Side-chain swaps in a nanobody against a Thermomonosporaceae metalloprotease

Target, a metalloprotease from Thermomonosporaceae (possibly a single domain of it): MTQDYGPLDPLYEAVRARAPQVEAARVHCGLTTEAERNEPMQYVRVSYRTNGPRRVVWDTSLGAYRWDSGPHSGVQLGPDADVAAVRIAHALGASFAPAPAAE

Starting nanobody (numbered sequentially along the chain): QVQLVESGGGLVQAGDSLRLSCAASGLISSIDYMGWFRQAPGREREFVASISWAGGKTYGTDSVKGRFAISRDNAKNTMYLQMNSLKPEDTAVYYCAAMRLRGLLEVEWYWGQGTQVTVSS

Here is the predicted structure of the unmutated complex.
């Protein structure tokens, strides 16, 4: 993977660790026609059962993750990837794992 | 119910250092993150740096990494932004901000009035 996802990499890893039931993928969609697609260049796509898919982006103007689609579009998720992952799981109705041991 | 007051801005020359302060009052125990934003004339406000209130973990944009350091003083309920090696492109109004995560799906933002930083070449 040669693309730099910036803050979306920690979010993707946090969702995998904290919300294993959530289907997550990093998406890079702005390489050829981003202006015509009406989508952000990069995001994490998340879904669980019938909820989703939905987009989560890093909002550089606010320094935080944010919903970019779905019923909570525009809602901020905070700057911490682990906290955001838990909030994503909750929004999708998924269970979430305890925080990894901190050391 | 959080009030934020910035101080420490001013006119300096490129290469100088400056320390901004943000004094917080009110229901500050409910704050999850505090941070600094800046807005240059004709540009959108941009994130500079933030710090988690409980854990002290810091977050910063690439353009200031290594030059600016955010910190807090728990006894004074004050957040600082130490700005070193200032450049003319750092010229902006700097805003202190606080974020409270409300419930599971919302955030609440509190903003200061801003302090001007001008860096001459």
């Amino acid at each position: 993977m040669t693309q730099d996802y910036g803050p979306l990499d920690p979010l993707y890893e946090a969702v995998r660790a904290r919300a294993p039931q959530v289907e997550a993928a990093r998406v890079h969609c702005g390489l050829t026609t981003e202006a015509e697609r009406n989508e952000p260049m990069q995001y994490v796509r998340v879904s669980y059962r019938t909820n989703g898919p939905r987009r989560v982006v890093w909002d550089t103007s606010l320094g935080a993750y944010r919903w970019d689609s779905g019923p909570h579009s525009g809602v901020q998720l905070g700057p911490d990837a682990d906290v955001a992952a838990v909030r994503i799981a909750h929004a999708l109705g998924a269970s979430f794992a305890p925080a990894p041991a901190a050391e | 119910q959080v009030q934020l007051v910035e101080s420490g801005g001013g006119l300096v020359q490129a290469g100088d250092s400056l320390r901004l302060s943000c004094a917080a009052s009110g229901l500050i125990s409910s704050i999850d993150y505090m941070g600094w934003f800046r807005q240059a004339p004709g540009r959108e406000r941009e994130f500079v740096a933030s710090i988690s209130w409980a854990g002290g973990k810091t977050y910063g944009t690439d353009s200031v990494k290594g030059r600016f350091a955010i910190s807090r003083d728990n006894a004074k309920n004050t957040m600082y932004l130490q700005m070193n090696s200032l450049k003319p492109e750092d010229t902006a109004v700097y805003y202190c901000a606080a974020m409270r995560l409300r419930g599971l799906l919302e955030v609440e933002w509190y903003w200061g009035q801003g302090t001007q930083v001008t860096v001459s070449s």

All structures and binding outcomes here are computed predictions, with no affinity measurements behind them.

Mutant 1. The swap Y33→F removed the hydroxyl from a binder CDR1 tyrosine that lay against target P79 and D80. The mutant was predicted to be a weaker binder than the starting design, which remained the baseline. No reliable binding pose emerged. The hydroxyl may have helped an aromatic ring sit beside the charged D80, although it had made no identified hydrogen bond.

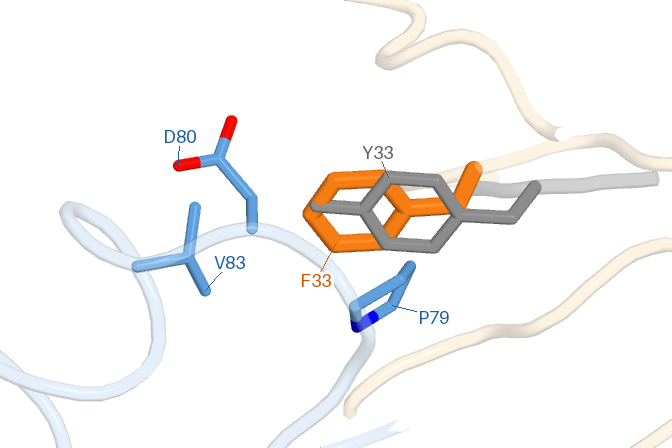
Y33→F beside target P79, D80 and V83, with the old side chain in gray, the new one in orange and target residues in blue. Each close-up shows one of several predicted models, with close polar atoms joined by dashes; the text follows the consensus of the predictions, so the two can differ.

Mutant 2. Binder L104, in CDR3, rested on the helical target residue H90 and was changed by L104→Q. For predicted binding, the swap was detrimental. The mutant could not be placed on the target with confidence. A flexible polar amide was probably a poor substitute for a nonpolar surface against the histidine ring.

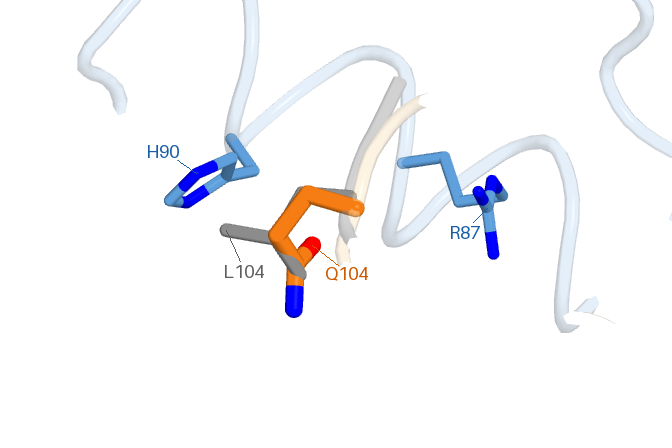
L104→Q near target R87 and H90.

Mutant 3. L105→T shortened the next CDR3 residue, which contacted target H72. The mutant was expected to roughly equal the baseline in binding and was not carried forward. The threonine only grazed target V75, R87 and H90, while binder W109 moved from target L62 to Q76. The leucine's contact with H72 apparently contributed little.

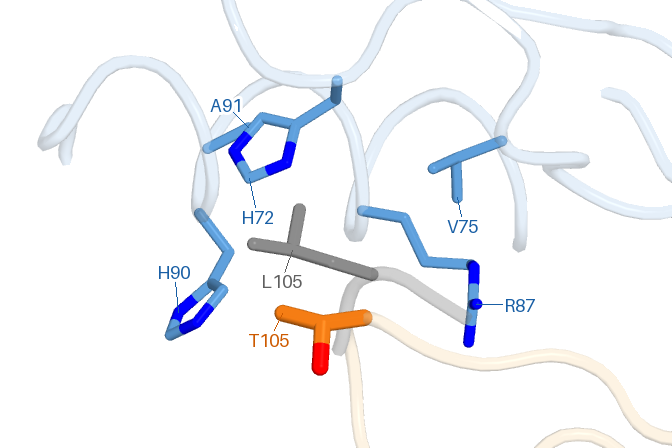
L105→T among target H72, V75, R87, H90 and A91.

Mutant 4. L104→W put an indole in place of the binder leucine that lay on target H90. This mutant was a stronger binder in the prediction and became the baseline. The tryptophan spread over target V86, R87 and H90, with a backbone hydrogen bond to R87 and a further hydrogen bond to H90. A broad ring carrying its own hydrogen-bond donor plausibly suited a helix face that mixes nonpolar and polar groups.

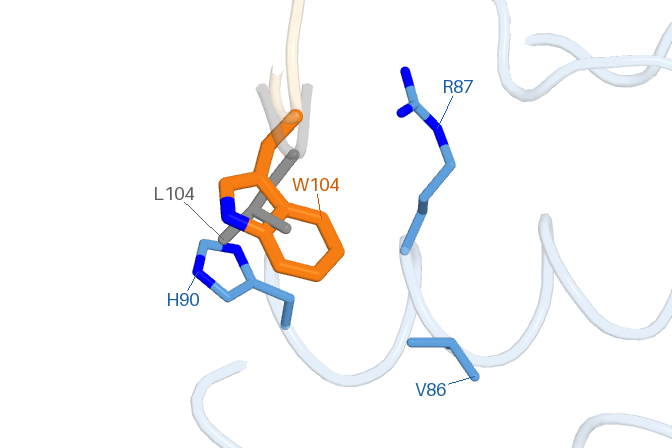
L104→W with target V86, R87 and H90.

Mutant 5. Binder Y59, in CDR2, contacted target P79 and D80 and hydrogen-bonded to D80 before the swap Y59→L. The effect on computed binding was unfavorable. The leucine touched target W58 instead and kept none of the tyrosine's contacts. It probably lacked the reach and flat surface of the ring, and its side chain could not form a hydrogen bond.

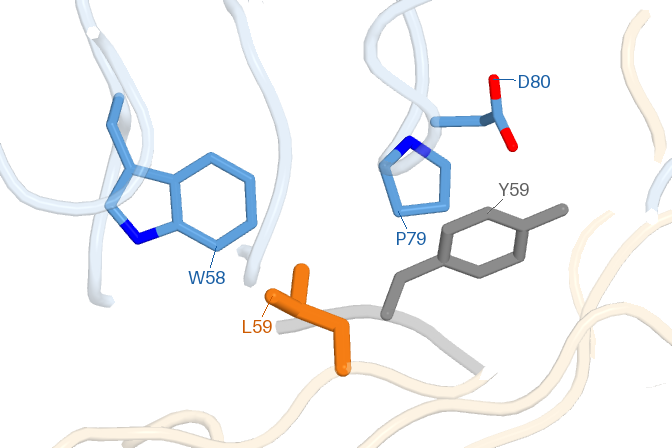
Y59→L near target W58, P79 and D80.

Mutant 6. Y33→L replaced the binder's CDR1 ring, which lay on target P79 and D80, with a smaller aliphatic group. The mutant was expected to surpass the baseline and was adopted. L33 kept the P79 contact, and the nanobody shifted on the target. Binder S50 gained a hydrogen bond to the backbone of target L62, binder S52 met target P79, and binder Y59 met target W58. In exchange, the binder lost contacts from F37 to target L62 and from F47 to target G63, along with the salt bridge from K57 to target D80. The smaller residue may have let CDR2 settle into a better fit.

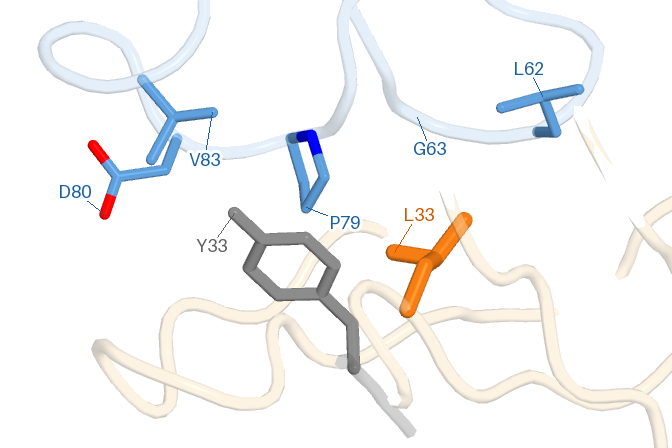
Y33→L with target L62, G63, P79, D80 and V83.

Mutant 7. Two binder swaps, L33→I and W104→F, were made together. L33 touched target P79, while W104 now covered target V86, R87, H90 and F96 and hydrogen-bonded to R87 and H90. The mutant was modelled as a much weaker binder than the baseline. I33 contacted target L62 and P79. F104 retained V86, H90 and F96 but lost the packing on R87 and both hydrogen bonds, although binder E106 gained a backbone bond to R87. The losses at 104 offered a likely explanation, but the two swaps could not be judged separately.

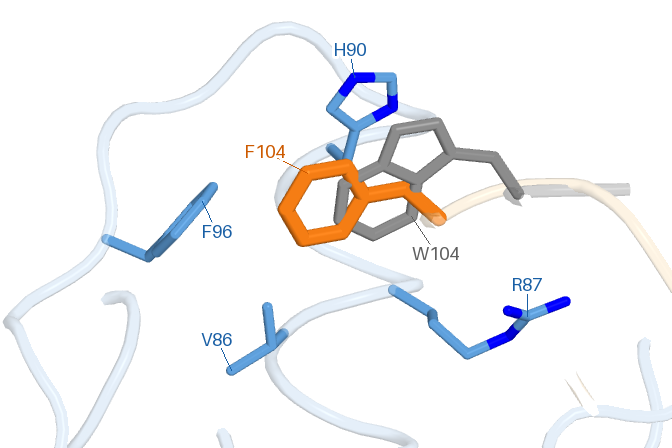
W104→F, one of the two swaps, with target V86, R87, H90 and F96.

Mutant 8. S50→T added a methyl group to the binder CDR2 serine that hydrogen-bonded to the backbone of target L62. For binding, this was predicted to be detrimental. The threonine lost the bond and merely brushed target L62 and G63, and a regained contact between binder F37 and target L62 did not compensate. Branching may have kept the hydroxyl from aligning with the target backbone.

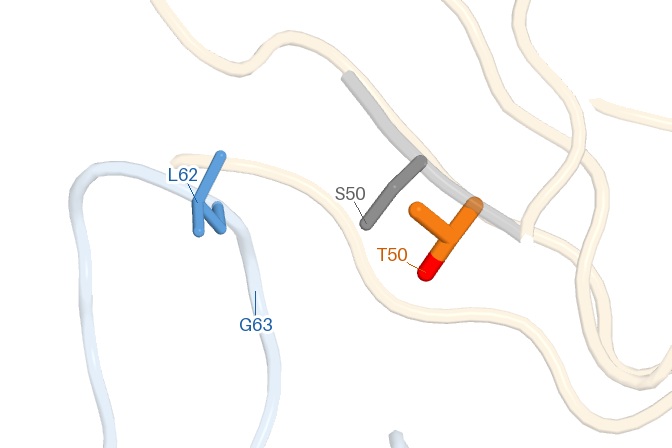
S50→T beside target L62 and G63.

Mutant 9. W104→G removed the binder side chain that spanned target V86, R87, H90 and F96. The mutant was expected to fall far short of the baseline, and its position on the target was uncertain. Glycine offers no side chain for packing and can loosen a loop, so the result was consistent with the indole serving as an anchor.

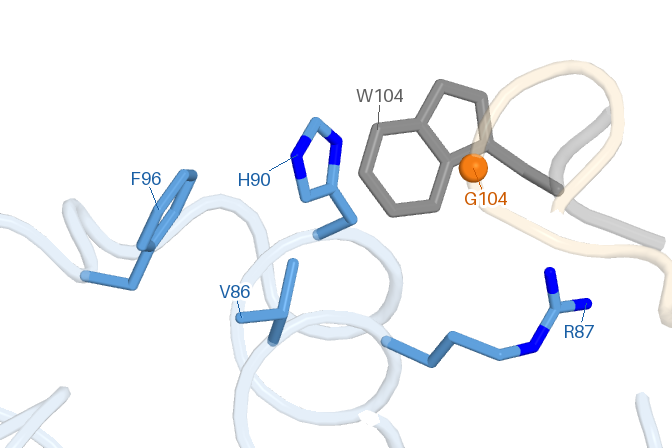
W104→G near target V86, R87, H90 and F96.

Mutant 10. In the shifted pose, binder Y59 lay across target W58, T60 and G63, and the swap Y59→G removed its side chain. Predicted binding was much weaker than that of the baseline. No dependable complex was obtained. Although the tyrosine had changed partners, its ring still appeared to supply important packing.

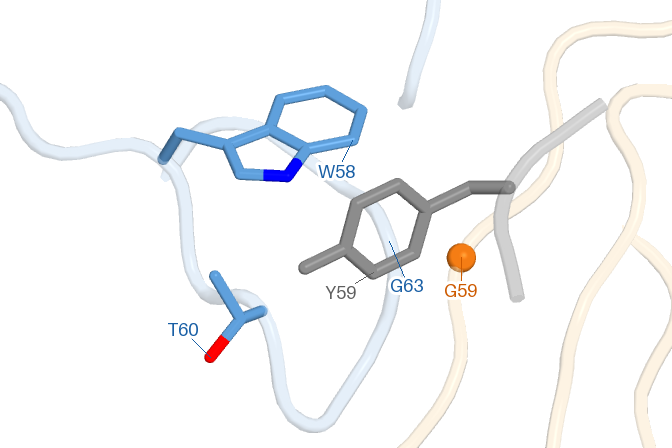
Y59→G near target W58, T60 and G63.

Mutant 11. W104→L restored the binder's original residue in place of the indole on target V86, R87, H90 and F96. The swap was strongly detrimental to modelled binding. Leucine kept the backbone hydrogen bond to R87 but packed only against H90, and the hydrogen bond to that residue was gone. New contacts from binder L101 to target G78 and binder L105 to target H90 did not offset this. Nonpolar character alone seemed insufficient without the indole's breadth and bonding ability.

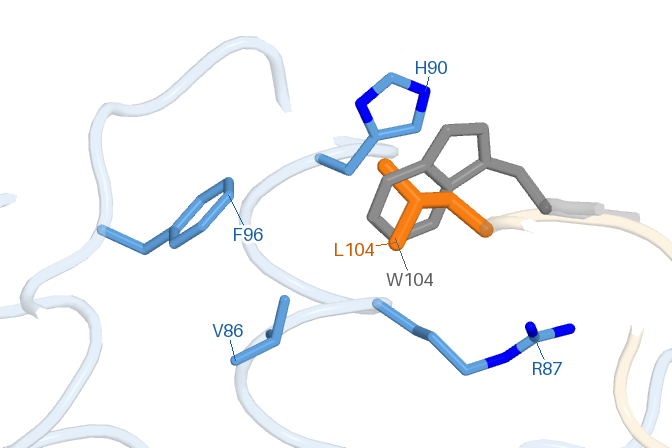
W104→L with target V86, R87, H90 and F96.

Mutant 12. A54→K was combined with L101→T. Binder A54, in CDR2, had no persistent target contact, whereas binder L101, in CDR3, packed against target Q76, L77 and R87. The mutant was expected to bind far less well than the baseline. It gave no trustworthy pose. A shorter, polar residue at 101 may have left that patch uncovered, but an effect of the added lysine could not be excluded.

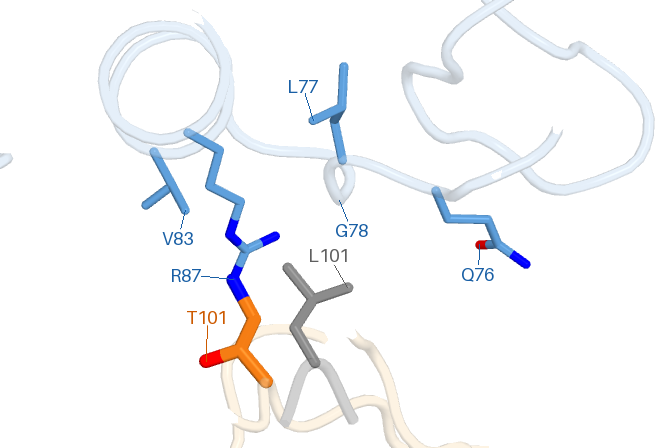
L101→T, one of the two swaps, near target Q76, L77, G78, V83 and R87.

Mutant 13. L33→F returned an aromatic ring to the binder position that touched target P79. The mutant was a much weaker binder by prediction. F33 contacted target P79 and D80, and the pose moved back toward the starting arrangement. Binder K57 recovered its salt bridge to target D80, but binder S50 lost its bond to target L62, and the contacts from binder S52 to target P79 and binder F47 to target S61 disappeared. A ring at 33 seemed too bulky for the pose that leucine allowed.

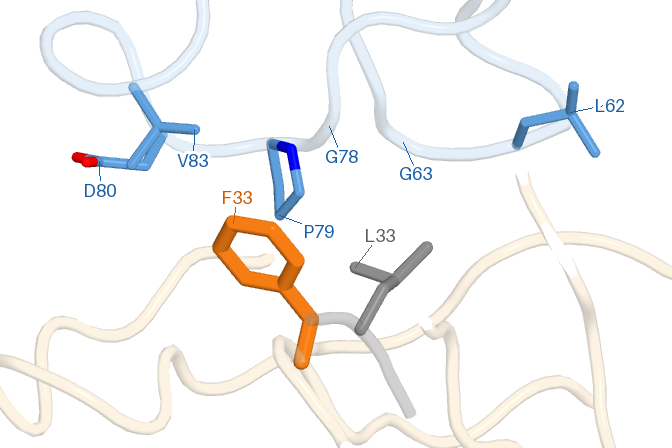
L33→F with target L62, G63, G78, P79, D80 and V83.

Mutant 14. L105→Y enlarged the binder CDR3 residue that rested on target H72. The swap was beneficial for predicted binding and entered the baseline. The tyrosine kept H72, extended to target H90 and hydrogen-bonded to it, while binder L33 added a contact with target L62. Leucine and threonine had performed similarly here, so the gain probably came from a ring long enough to engage both histidines.

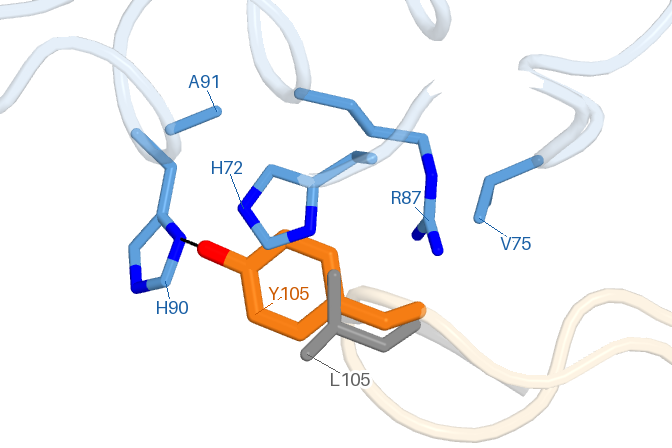
L105→Y among target H72, V75, R87, H90 and A91.

Mutant 15. Y59→E introduced a carboxylate where the binder's tyrosine covered target W58, T60 and G63. The mutant was expected to fall well below the baseline in binding. Its pose could not be established with confidence. As with leucine and glycine, loss of the aromatic surface was a likely cause, perhaps compounded by placing a charge against uncharged residues.

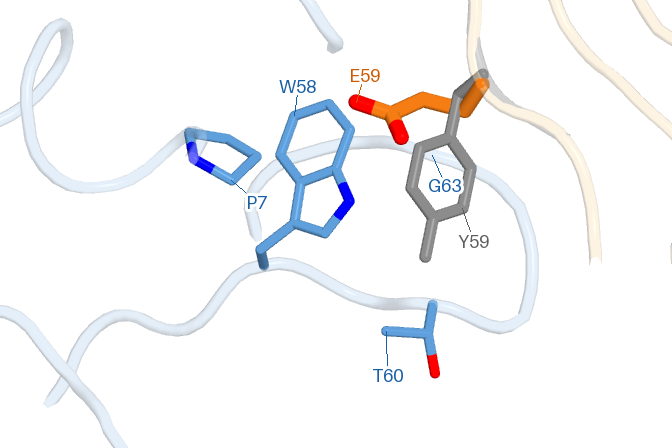
Y59→E, with the mutant overlaid on the earlier design's pose, near target P7, W58, T60 and G63.

Mutant 16. A54→Q and G55→T changed adjacent binder residues in CDR2. A54 only skimmed target A102, and G55 had no lasting contact. The mutant was predicted to be a stronger binder and became the baseline. T55 hydrogen-bonded to target D80, as did the unchanged binder S52, while Q54 made only marginal contact with D80. Two hydroxyls would suit a carboxylate that had lost its earlier partners, but neither swap was tested alone, so the gain belonged to the pair.

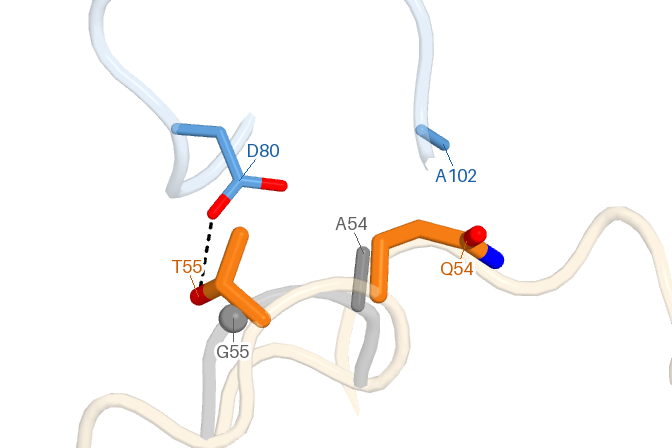
A54→Q and G55→T near target D80 and A102.

Mutant 17. L101→N placed a polar amide at the binder position that packed against target Q76, L77 and R87. For computed binding, the swap was highly detrimental. No convincing pose was found. This single change agreed with mutant 12 and suggested that the site needed a nonpolar side chain to cover L77 and the aliphatic portions of Q76 and R87.

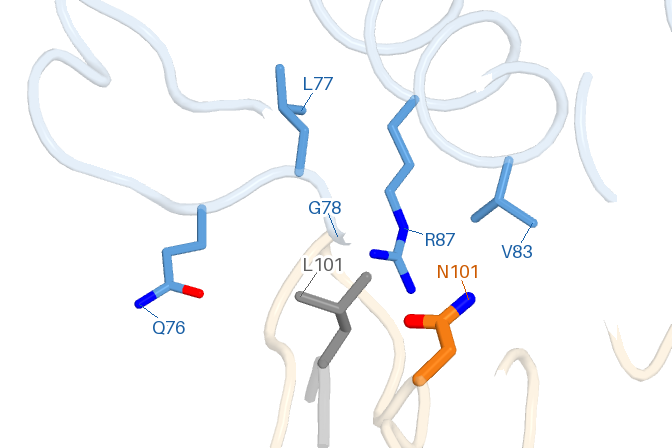
L101→N near target Q76, L77, G78, V83 and R87.

The best design overall was mutant 16, which carried Y33→L, A54→Q, G55→T, L104→W and L105→Y. It was predicted to bind far better than the starting nanobody, with a confidently modelled interface.

Final sequence: QVQLVESGGGLVQAGDSLRLSCAASGLISSIDLMGWFRQAPGREREFVASISWQTGKTYGTDSVKGRFAISRDNAKNTMYLQMNSLKPEDTAVYYCAAMRLRGWYEVEWYWGQGTQVTVSS

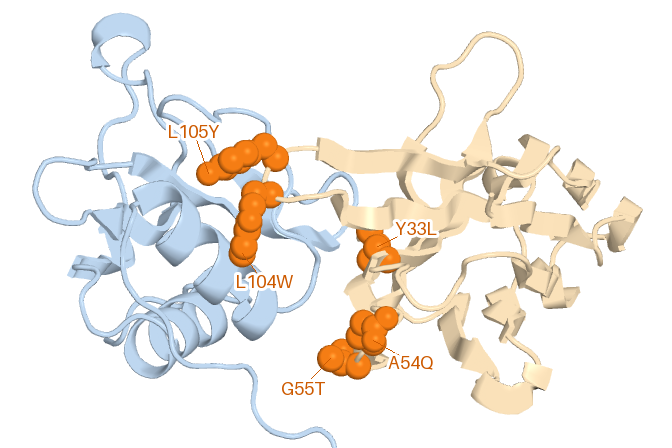
The final complex, with the target in pale blue, the binder in pale orange and side chains that differ from the start as orange spheres.

On the target's V86–H90 helix, the predictions favored large aromatic side chains with polar groups. Binder W104 covered target V86, R87 and H90 and hydrogen-bonded to the last two. Binder Y105 spanned target H72 and H90, although its hydrogen bond to H90 was not evident in the final model. Nearby, the nonpolar binder L101 was preferred against target Q76, L77 and R87.

Along the target's W58–G63 stretch, the predictions favored the aromatic binder Y59 and the small binder S50, which bonded to the L62 backbone. Binder F47 and W109 also packed on target L62, but were never varied. At the target's P79–D80 loop, the preferred arrangement was leucine at binder 33 against P79, with hydroxyls from binder S52 and T55 (introduced together with Q54) directed at D80.

The changes to avoid, by these predictions, were an aromatic ring at binder 33, branching at 50, loss of the ring at 59, a short polar residue at 101 and a side chain smaller than tryptophan at 104. Keeping the salt bridge to target D80 appeared to matter less than the overall fit.